# Minibinder substitutions against a TetR family transcriptional regulator

The target is a TetR family transcriptional regulator from Pseudomonadota.

Target sequence: MQKAARRSRPAAQPPAAQPPGRPREFDMDTALDGAVRVFCERGYHATSIGDLTAAMRLATGSVYKAFRDKHAVFVAAFERYASVRREQTRSAAARGANGRERLRLVLESYVEHSQGSEGRRGCIVVGSAVELSAVDPVIRARVSAQLATNESFIAGLIREGQADGSIPEHVEADDTARLMICITQGLRVVGKARLPLDGERLVGVAMKLLA

Starting binder: SKKKKKLKKKVEELIEELQDKIDEIMSRAFDVNSKKADKIYKALMKIDNAVNKIHVKLQRDTDNLKEWIKILKKFKKILKKLEKLLEIVEEEEQ

Folding the sequences together gives this model.
Amino acid sequence: MQKAARRSRPAAQPPAAQPPGRPREFDMDTALDGAVRVFCERGYHATSIGDLTAAMRLATGSVYKAFRDKHAVFVAAFERYASVRREQTRSAAARGANGRERLRLVLESYVEHSQGSEGRRGCIVVGSAVELSAVDPVIRARVSAQLATNESFIAGLIREGQADGSIPEHVEADDTARLMICITQGLRVVGKARLPLDGERLVGVAMKLLA
Amino acid sequence: SKKKKKLKKKVEELIEELQDKIDEIMSRAFDVNSKKADKIYKALMKIDNAVNKIHVKLQRDTDNLKEWIKILKKFKKILKKLEKLLEIVEEEEQ
């Protein structure tokens, strides 16, 4: 493998030449995924620049050419993580035939990402909320916005279920969505603490909120 | 029983030991970022999934403790082999 070069690709043909500006955006997503991993595992303060350069596969000078400081890397990693998770949540919901099943699939996705090695690695959003919200207004605002976005999405699924008949009309969509957000964040905490998560049973109990 | 409690504690200790080792090797394999390291990472994911399933079942089932100890010890041997393979890959990638 080439030293700093990237991920392997099928070798049947050379890749087409990239337009100007495109290789940096492609490399940056891969690099930020590495930063996300390290920040999820260790948090902000315990992650060194050396840890970041190793995980991002960038020389220290390249990191500082792209980012003013560690905080800027963290903000970018946070948004990369949040964006990937929002898409995973949307994709999970898209497989459901009605509002109730879409919500079940969303909760199952949260359990899946909260257990095993990924669960032990942690969640940058939950980690940020705990580590930084009291002292970092920029990160606090981003945590709040991400949670609010996810809450609105869940509330929307509940209202879809009410419209299609899969969720009873008496369910208070906003209150239930807030409680489900609390559950999803708790799953990330519990999974990182290495408590085993029986997803089928836990989701089944959570879905009783829609009875 | 006292014997079941001892066996369950052994299963729990093996699980924790394996989880620590899996996380260590996965982190190193991710950092190398090569086709060979990716294969090692995928093998670790499979072992991790199997360990997690035993961990979940252990919460409500104590009828298979000796069998789980055997399986977990087998995973431990496989992890040692994967680590040695990763050491070779790490030296090739410098």

All structures and binding outcomes here are computed predictions, and none has been measured in an experiment.

Design 1. Q19L, S27A and E93Q together are predicted to diminish binding. In the binder's first helix, L19 rests against target R120 as the glutamine did, while A27 gives up a faint contact with target R37. Position 93, in the third helix, stays off the interface. Binder D31 and D48 lose hydrogen bonds to target R57 and S117, respectively, which may outweigh the bonds gained elsewhere. No single substitution can be blamed, and the starting binder remains the template, the best design so far.

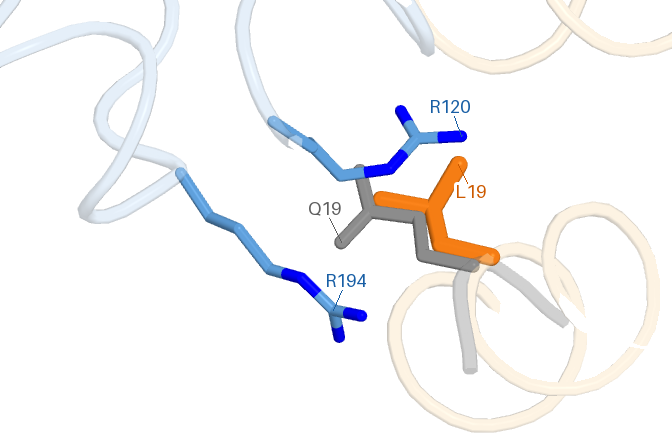
Q19L near target R120 and R194, with the old side chain in gray, the new one in orange and target residues in blue. Only one of the repeated predictions is pictured each time, with dashes for its possible hydrogen bonds; the text follows the consensus of the predictions, so the two can differ.

Design 2. Q94N leaves computed binding about level. Neither amide makes a lasting target contact from the binder's C-terminus, so the shorter side chain probably matters little. The binder shifts and its D48 loses a hydrogen bond to target S117, at no evident cost. The substitution is not kept.

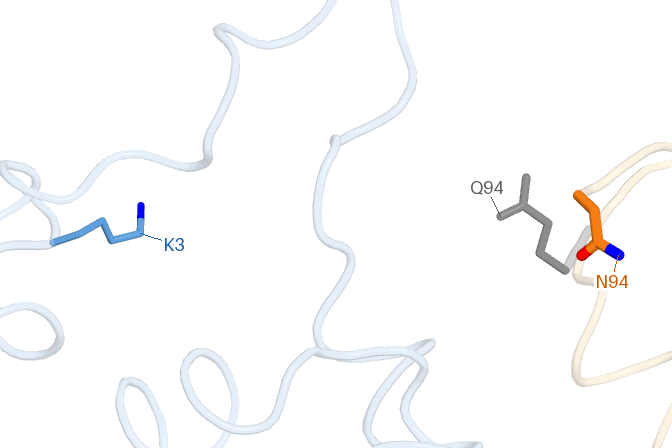
Q94N with target K3.

Design 3. M26D is predicted to boost binding. The methionine, in the first helix, only lay against target S117. The aspartate hydrogen-bonds to that serine and forms salt bridges with target R37 and R121, so a carboxylate appears to suit this basic patch better than a hydrophobic chain. As the binder resettles, its D23 gains a hydrogen bond to S117 and its D48 loses one. This design becomes the template.

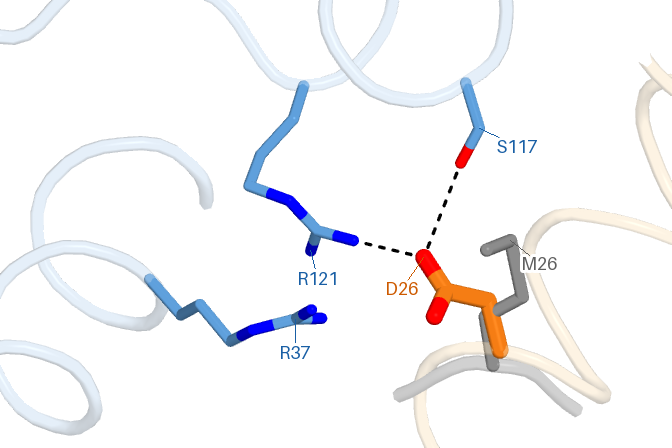
M26D with target R37, S117 and R121.

Design 4. K35P ranks about the same as the template. The position is at the start of the second helix, where proline is often tolerated, and neither residue engages the target. Binder D23 and D26 lose their hydrogen bonds to target S117 in the altered pose, suggesting that these bonds are dispensable. K35 stays.

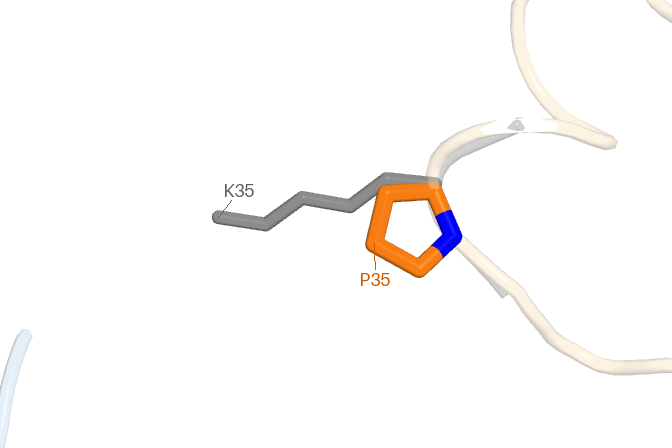
K35P, with the old binder overlaid on the new pose.

Design 5. With S27R and M45N, predicted binding is essentially unchanged. Binder R27 only grazes target R37, an unpromising partner for another positive charge. In the second helix, N45 gives up the methionine's contact with target S117, while binder F30 gains one with target D33 as the pose moves. These changes may be minor or may cancel, and neither substitution is carried forward.

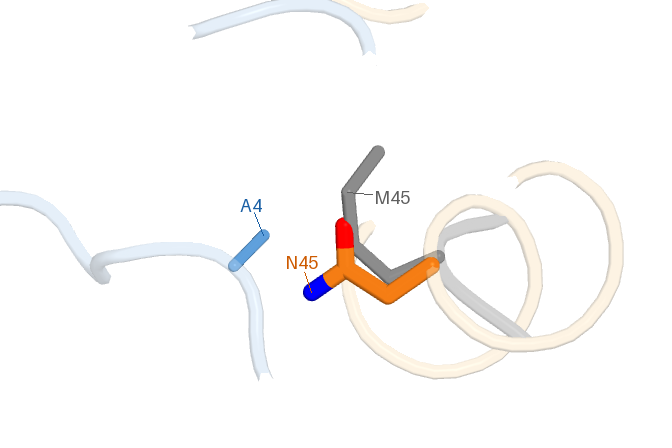
M45N and target A4, with the old binder overlaid on the new pose.

Design 6. D23T with N33L comes out behind in the prediction. Binder D23, in the first helix, formed salt bridges with target R120 and R194 and a hydrogen bond with target S117; threonine manages only a hydrogen bond to R120. In the loop after that helix, L33 merely brushes target R9 and R57, whereas the asparagine sat against R57. The lost charge is the likelier cause, although the pair is not separated. The template stands.

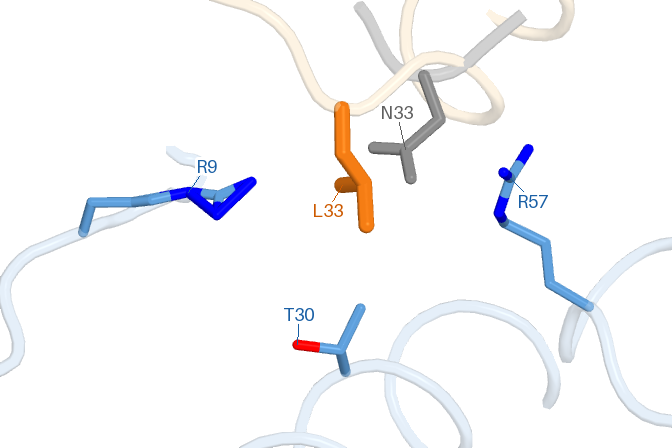
N33L with target R9, T30 and R57.

Design 7. Q19F makes no clear difference to computed binding. The ring lies against target R194 as well as R120, the glutamine's partner, and aromatic faces generally pair well with arginine. The binder also moves, so that its E16 gains a salt bridge to target R194 while its N52 lets go of target Q115. Gains and losses may balance, and the template is unchanged.

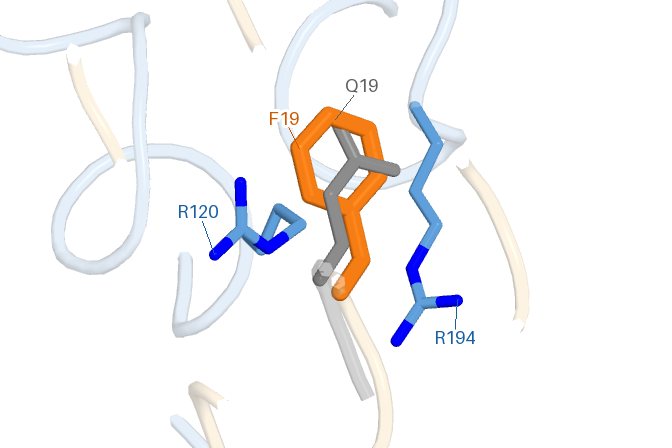
Q19F with target R120 and R194.

Design 8. D48R ranks far lower. From the second helix, the aspartate nestled against target G116 and S117, hydrogen-bonded to the S117 backbone and formed a salt bridge with target R120. With arginine, the binder cannot be placed reliably, so there are no new contacts to read. Losing the carboxylate is a plausible cause, perhaps compounded by a long positive side chain beside R120. D48 is retained.

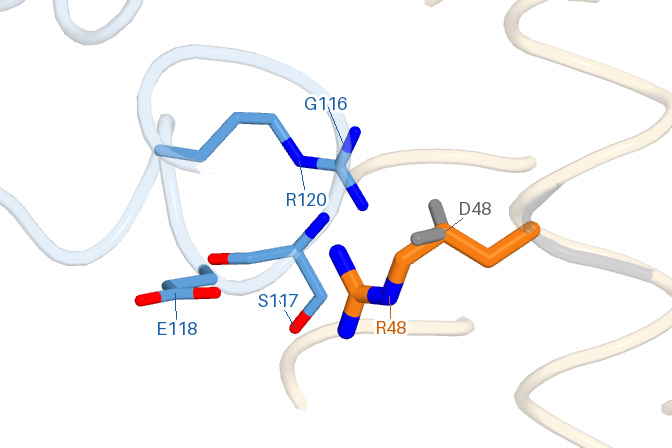
D48R overlaid on the template's pose, with target G116, S117, E118 and R120.

Design 9. E16Y neither raises nor lowers predicted binding appreciably. The tyrosine, in the first helix, leans on target R194, which the glutamate hardly reached, and binder Q19 gains a hydrogen bond to the same arginine as the pose adjusts. The extra contact brings no clear benefit and is not adopted.

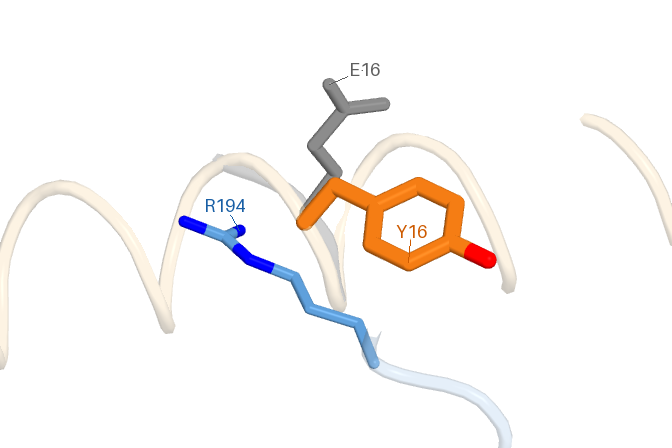
E16Y and target R194, with the old binder overlaid on the new pose.

Design 10. D48L gives a far poorer predicted binder, again without a trustworthy pose. Leucine is close to aspartate in size but can neither accept a hydrogen bond from the target's S117 backbone nor pair with its R120. Because this side chain is neutral, charge repulsion alone cannot account for both results at position 48, and the missing carboxylate is the likely common cause. The template keeps D48.

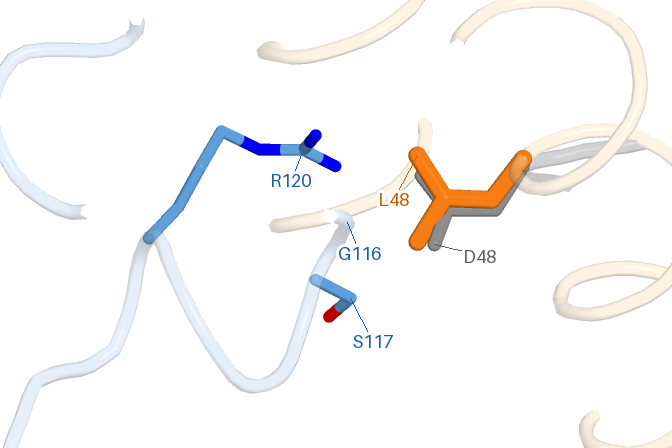
D48L overlaid on the template's pose, with target G116, S117 and R120.

Design 11. With N33R and D48A, computed binding goes down. Binder R33 still lies against target R57 but now brings a like charge close to it, and A48 makes none of the aspartate's contacts. Either could contribute. The drop is smaller than with arginine or leucine at 48, perhaps because alanine removes the carboxylate without crowding the site. Both substitutions are dropped.

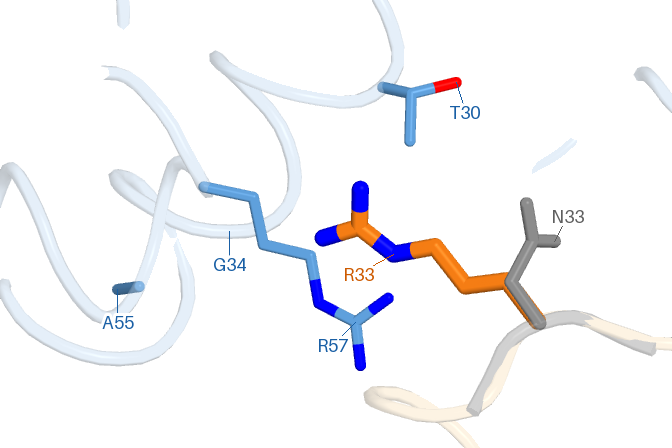
N33R and target T30, G34, A55 and R57, with the old binder overlaid on the new pose.

Design 12. H55V is predicted to diminish binding. Both side chains touch target P196 from the second helix, though a flat ring may cover the proline better, and valine is less comfortable in a helix. The binder shifts and loses contacts with target S117, but design 4 lost the same ones without penalty, so the contacts do not settle the cause. H55 stays.

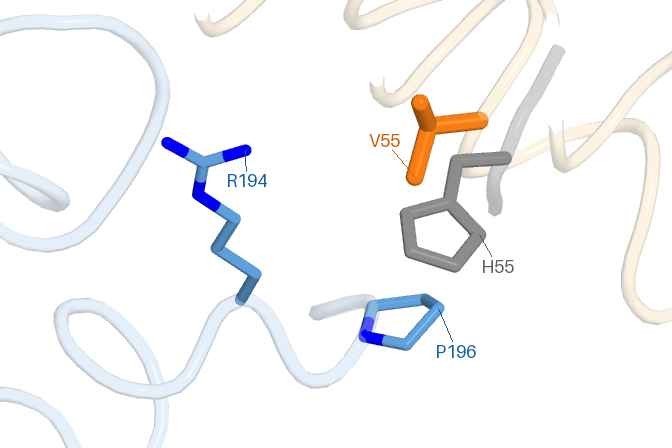
H55V with target R194 and P196.

Design 13. Q19F, D31Y and M45K together come out ahead in the prediction. At the end of the first helix, where the aspartate only skimmed target R57, Y31 lies against target A55 and R57 and hydrogen-bonds to the A55 backbone. K45 trades the methionine's contact with target S117 for a salt bridge to target E112, and F19 keeps the contact with target R120. In the new pose, binder E16 pairs with target R194 and binder N33 leaves R57. Q19F alone made no difference, which points toward the other substitutions or the combination. All three enter the template.

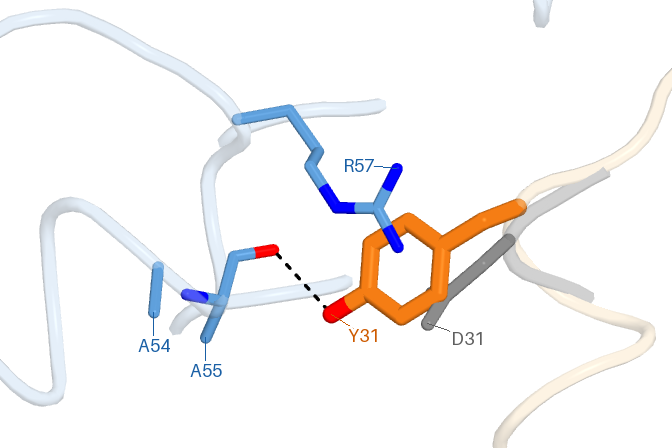
D31Y and target A54, A55 and R57, with the old binder overlaid on the new pose.

Design 14. S27N with N33K ranks higher. Binder N27 hydrogen-bonds to target R37, which the serine scarcely touched, and an amide oxygen is a natural acceptor for arginine. Binder K33 reaches from the loop to lie along target R24, where the asparagine had no stable partner. The hydrogen bond is the easier gain to rationalize, but the credit cannot be divided. This is the new template.

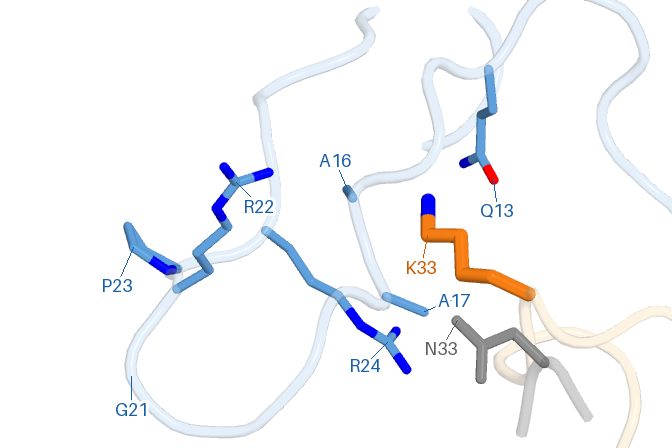
N33K with target Q13, A16, A17, G21, R22, P23 and R24.

Design 15. N27L and D38E make a poorer predicted binder. L27 cannot hydrogen-bond to target R37 and makes only glancing contact with it and target E41. Position 38, in the second helix, is clear of the target with either acid. The binder moves, and its D23 and D26 lose contact with target S117. The result fits a preference for an acceptor at 27, though D38E is not ruled out. Neither is kept.

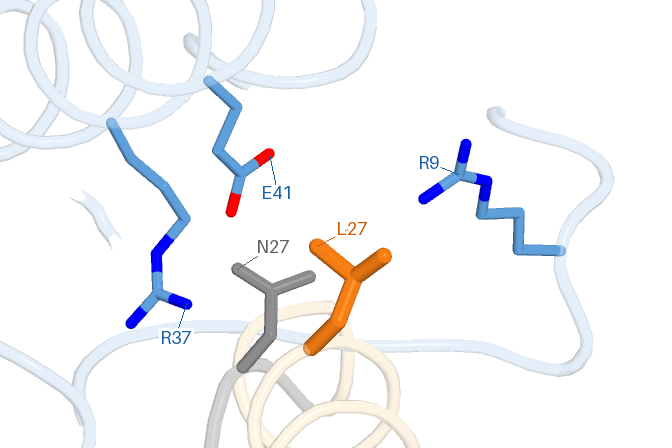
N27L with target R9, R37 and E41.

Design 16. D23E lowers computed binding despite preserving the charge. The glutamate keeps the salt bridge to target R120 and still touches target S117, but loses the hydrogen bond to that serine and the salt bridge to target R194 as the pose changes. The extra methylene probably puts the carboxylate out of position to serve both arginines. The template retains D23.

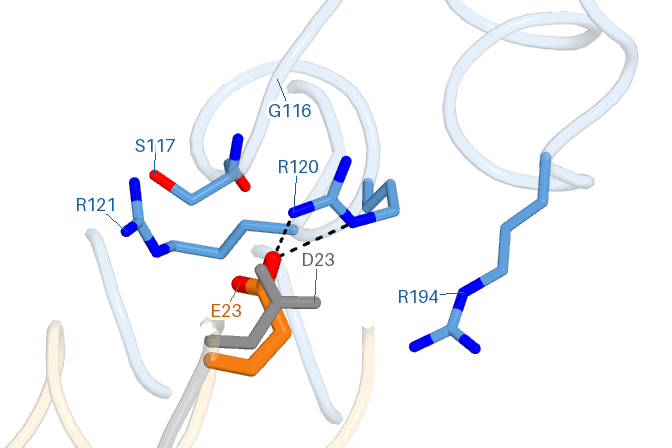
D23E with target G116, S117, R120, R121 and R194.

Design 17. E16K with Y31F ranks about level with the template. Binder K16 gives up the salt bridge to target R194. F31 loses the hydrogen bond to the target's A55 backbone but still covers A55 and R57. Neither polar interaction seems essential, and the ring may be what counts at 31. The template is unchanged.

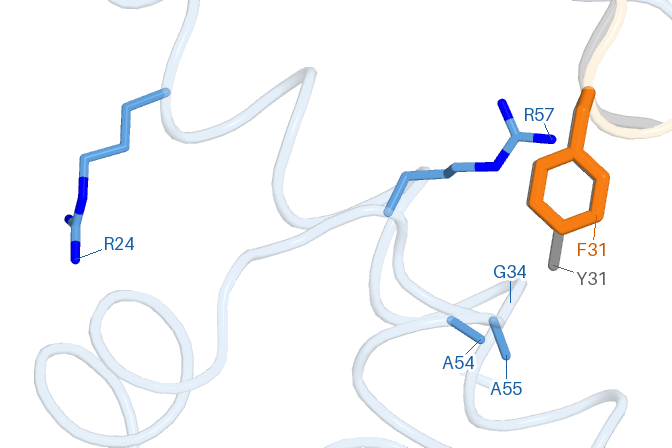
Y31F and target R24, G34, A54, A55 and R57, with the old binder overlaid on the new pose.

Design 14 is the best overall, carrying Q19F, M26D, S27N, D31Y, N33K and M45K. It ranks far above the starting binder in predicted binding, and its interface is modelled with confidence.

Final binder: SKKKKKLKKKVEELIEELFDKIDEIDNRAFYVKSKKADKIYKALKKIDNAVNKIHVKLQRDTDNLKEWIKILKKFKKILKKLEKLLEIVEEEEQ

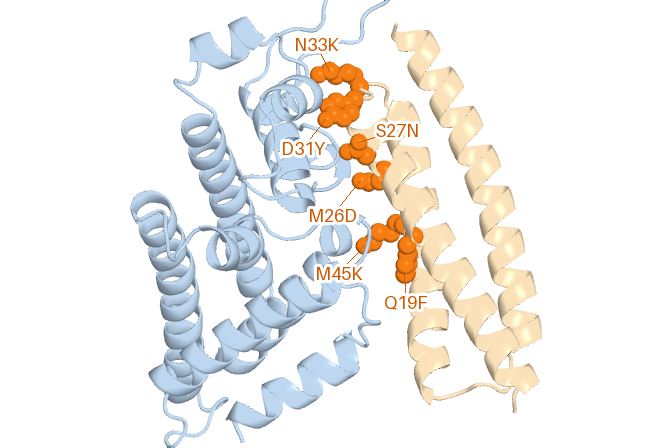
The final complex, with the target in pale blue, the binder in pale orange and side chains that differ from the start as orange spheres.

The predictions favor a binder that meets this arginine-rich surface with well-placed aspartates. Binder D48, paired with target R120, is the most sensitive position tested. Binder D23 spans target R120 and R194, and binder D26, the one improvement traced to a single substitution, spans target R37 and R121. Binder D20 also pairs with R194, and F30 lies on target D33, G34 and R37, though neither is varied.

Around these, the predictions favor histidine over valine at binder position 55, against target P196. On the evidence of combined substitutions, they also favor a hydrogen-bond acceptor at 27, facing target R37, and an aromatic ring at 31, over target A55 and R57. F19, K33 and K45 are compatible but have no demonstrated benefit of their own, and K45's salt bridge does not persist in the final model. Binder positions 16, 35 and 94 tolerate the changes tried. The substitutions to avoid, by these predictions, are those that remove the carboxylate at 48, lengthen the one at 23 or, less certainly, neutralize position 23 or make 27 hydrophobic.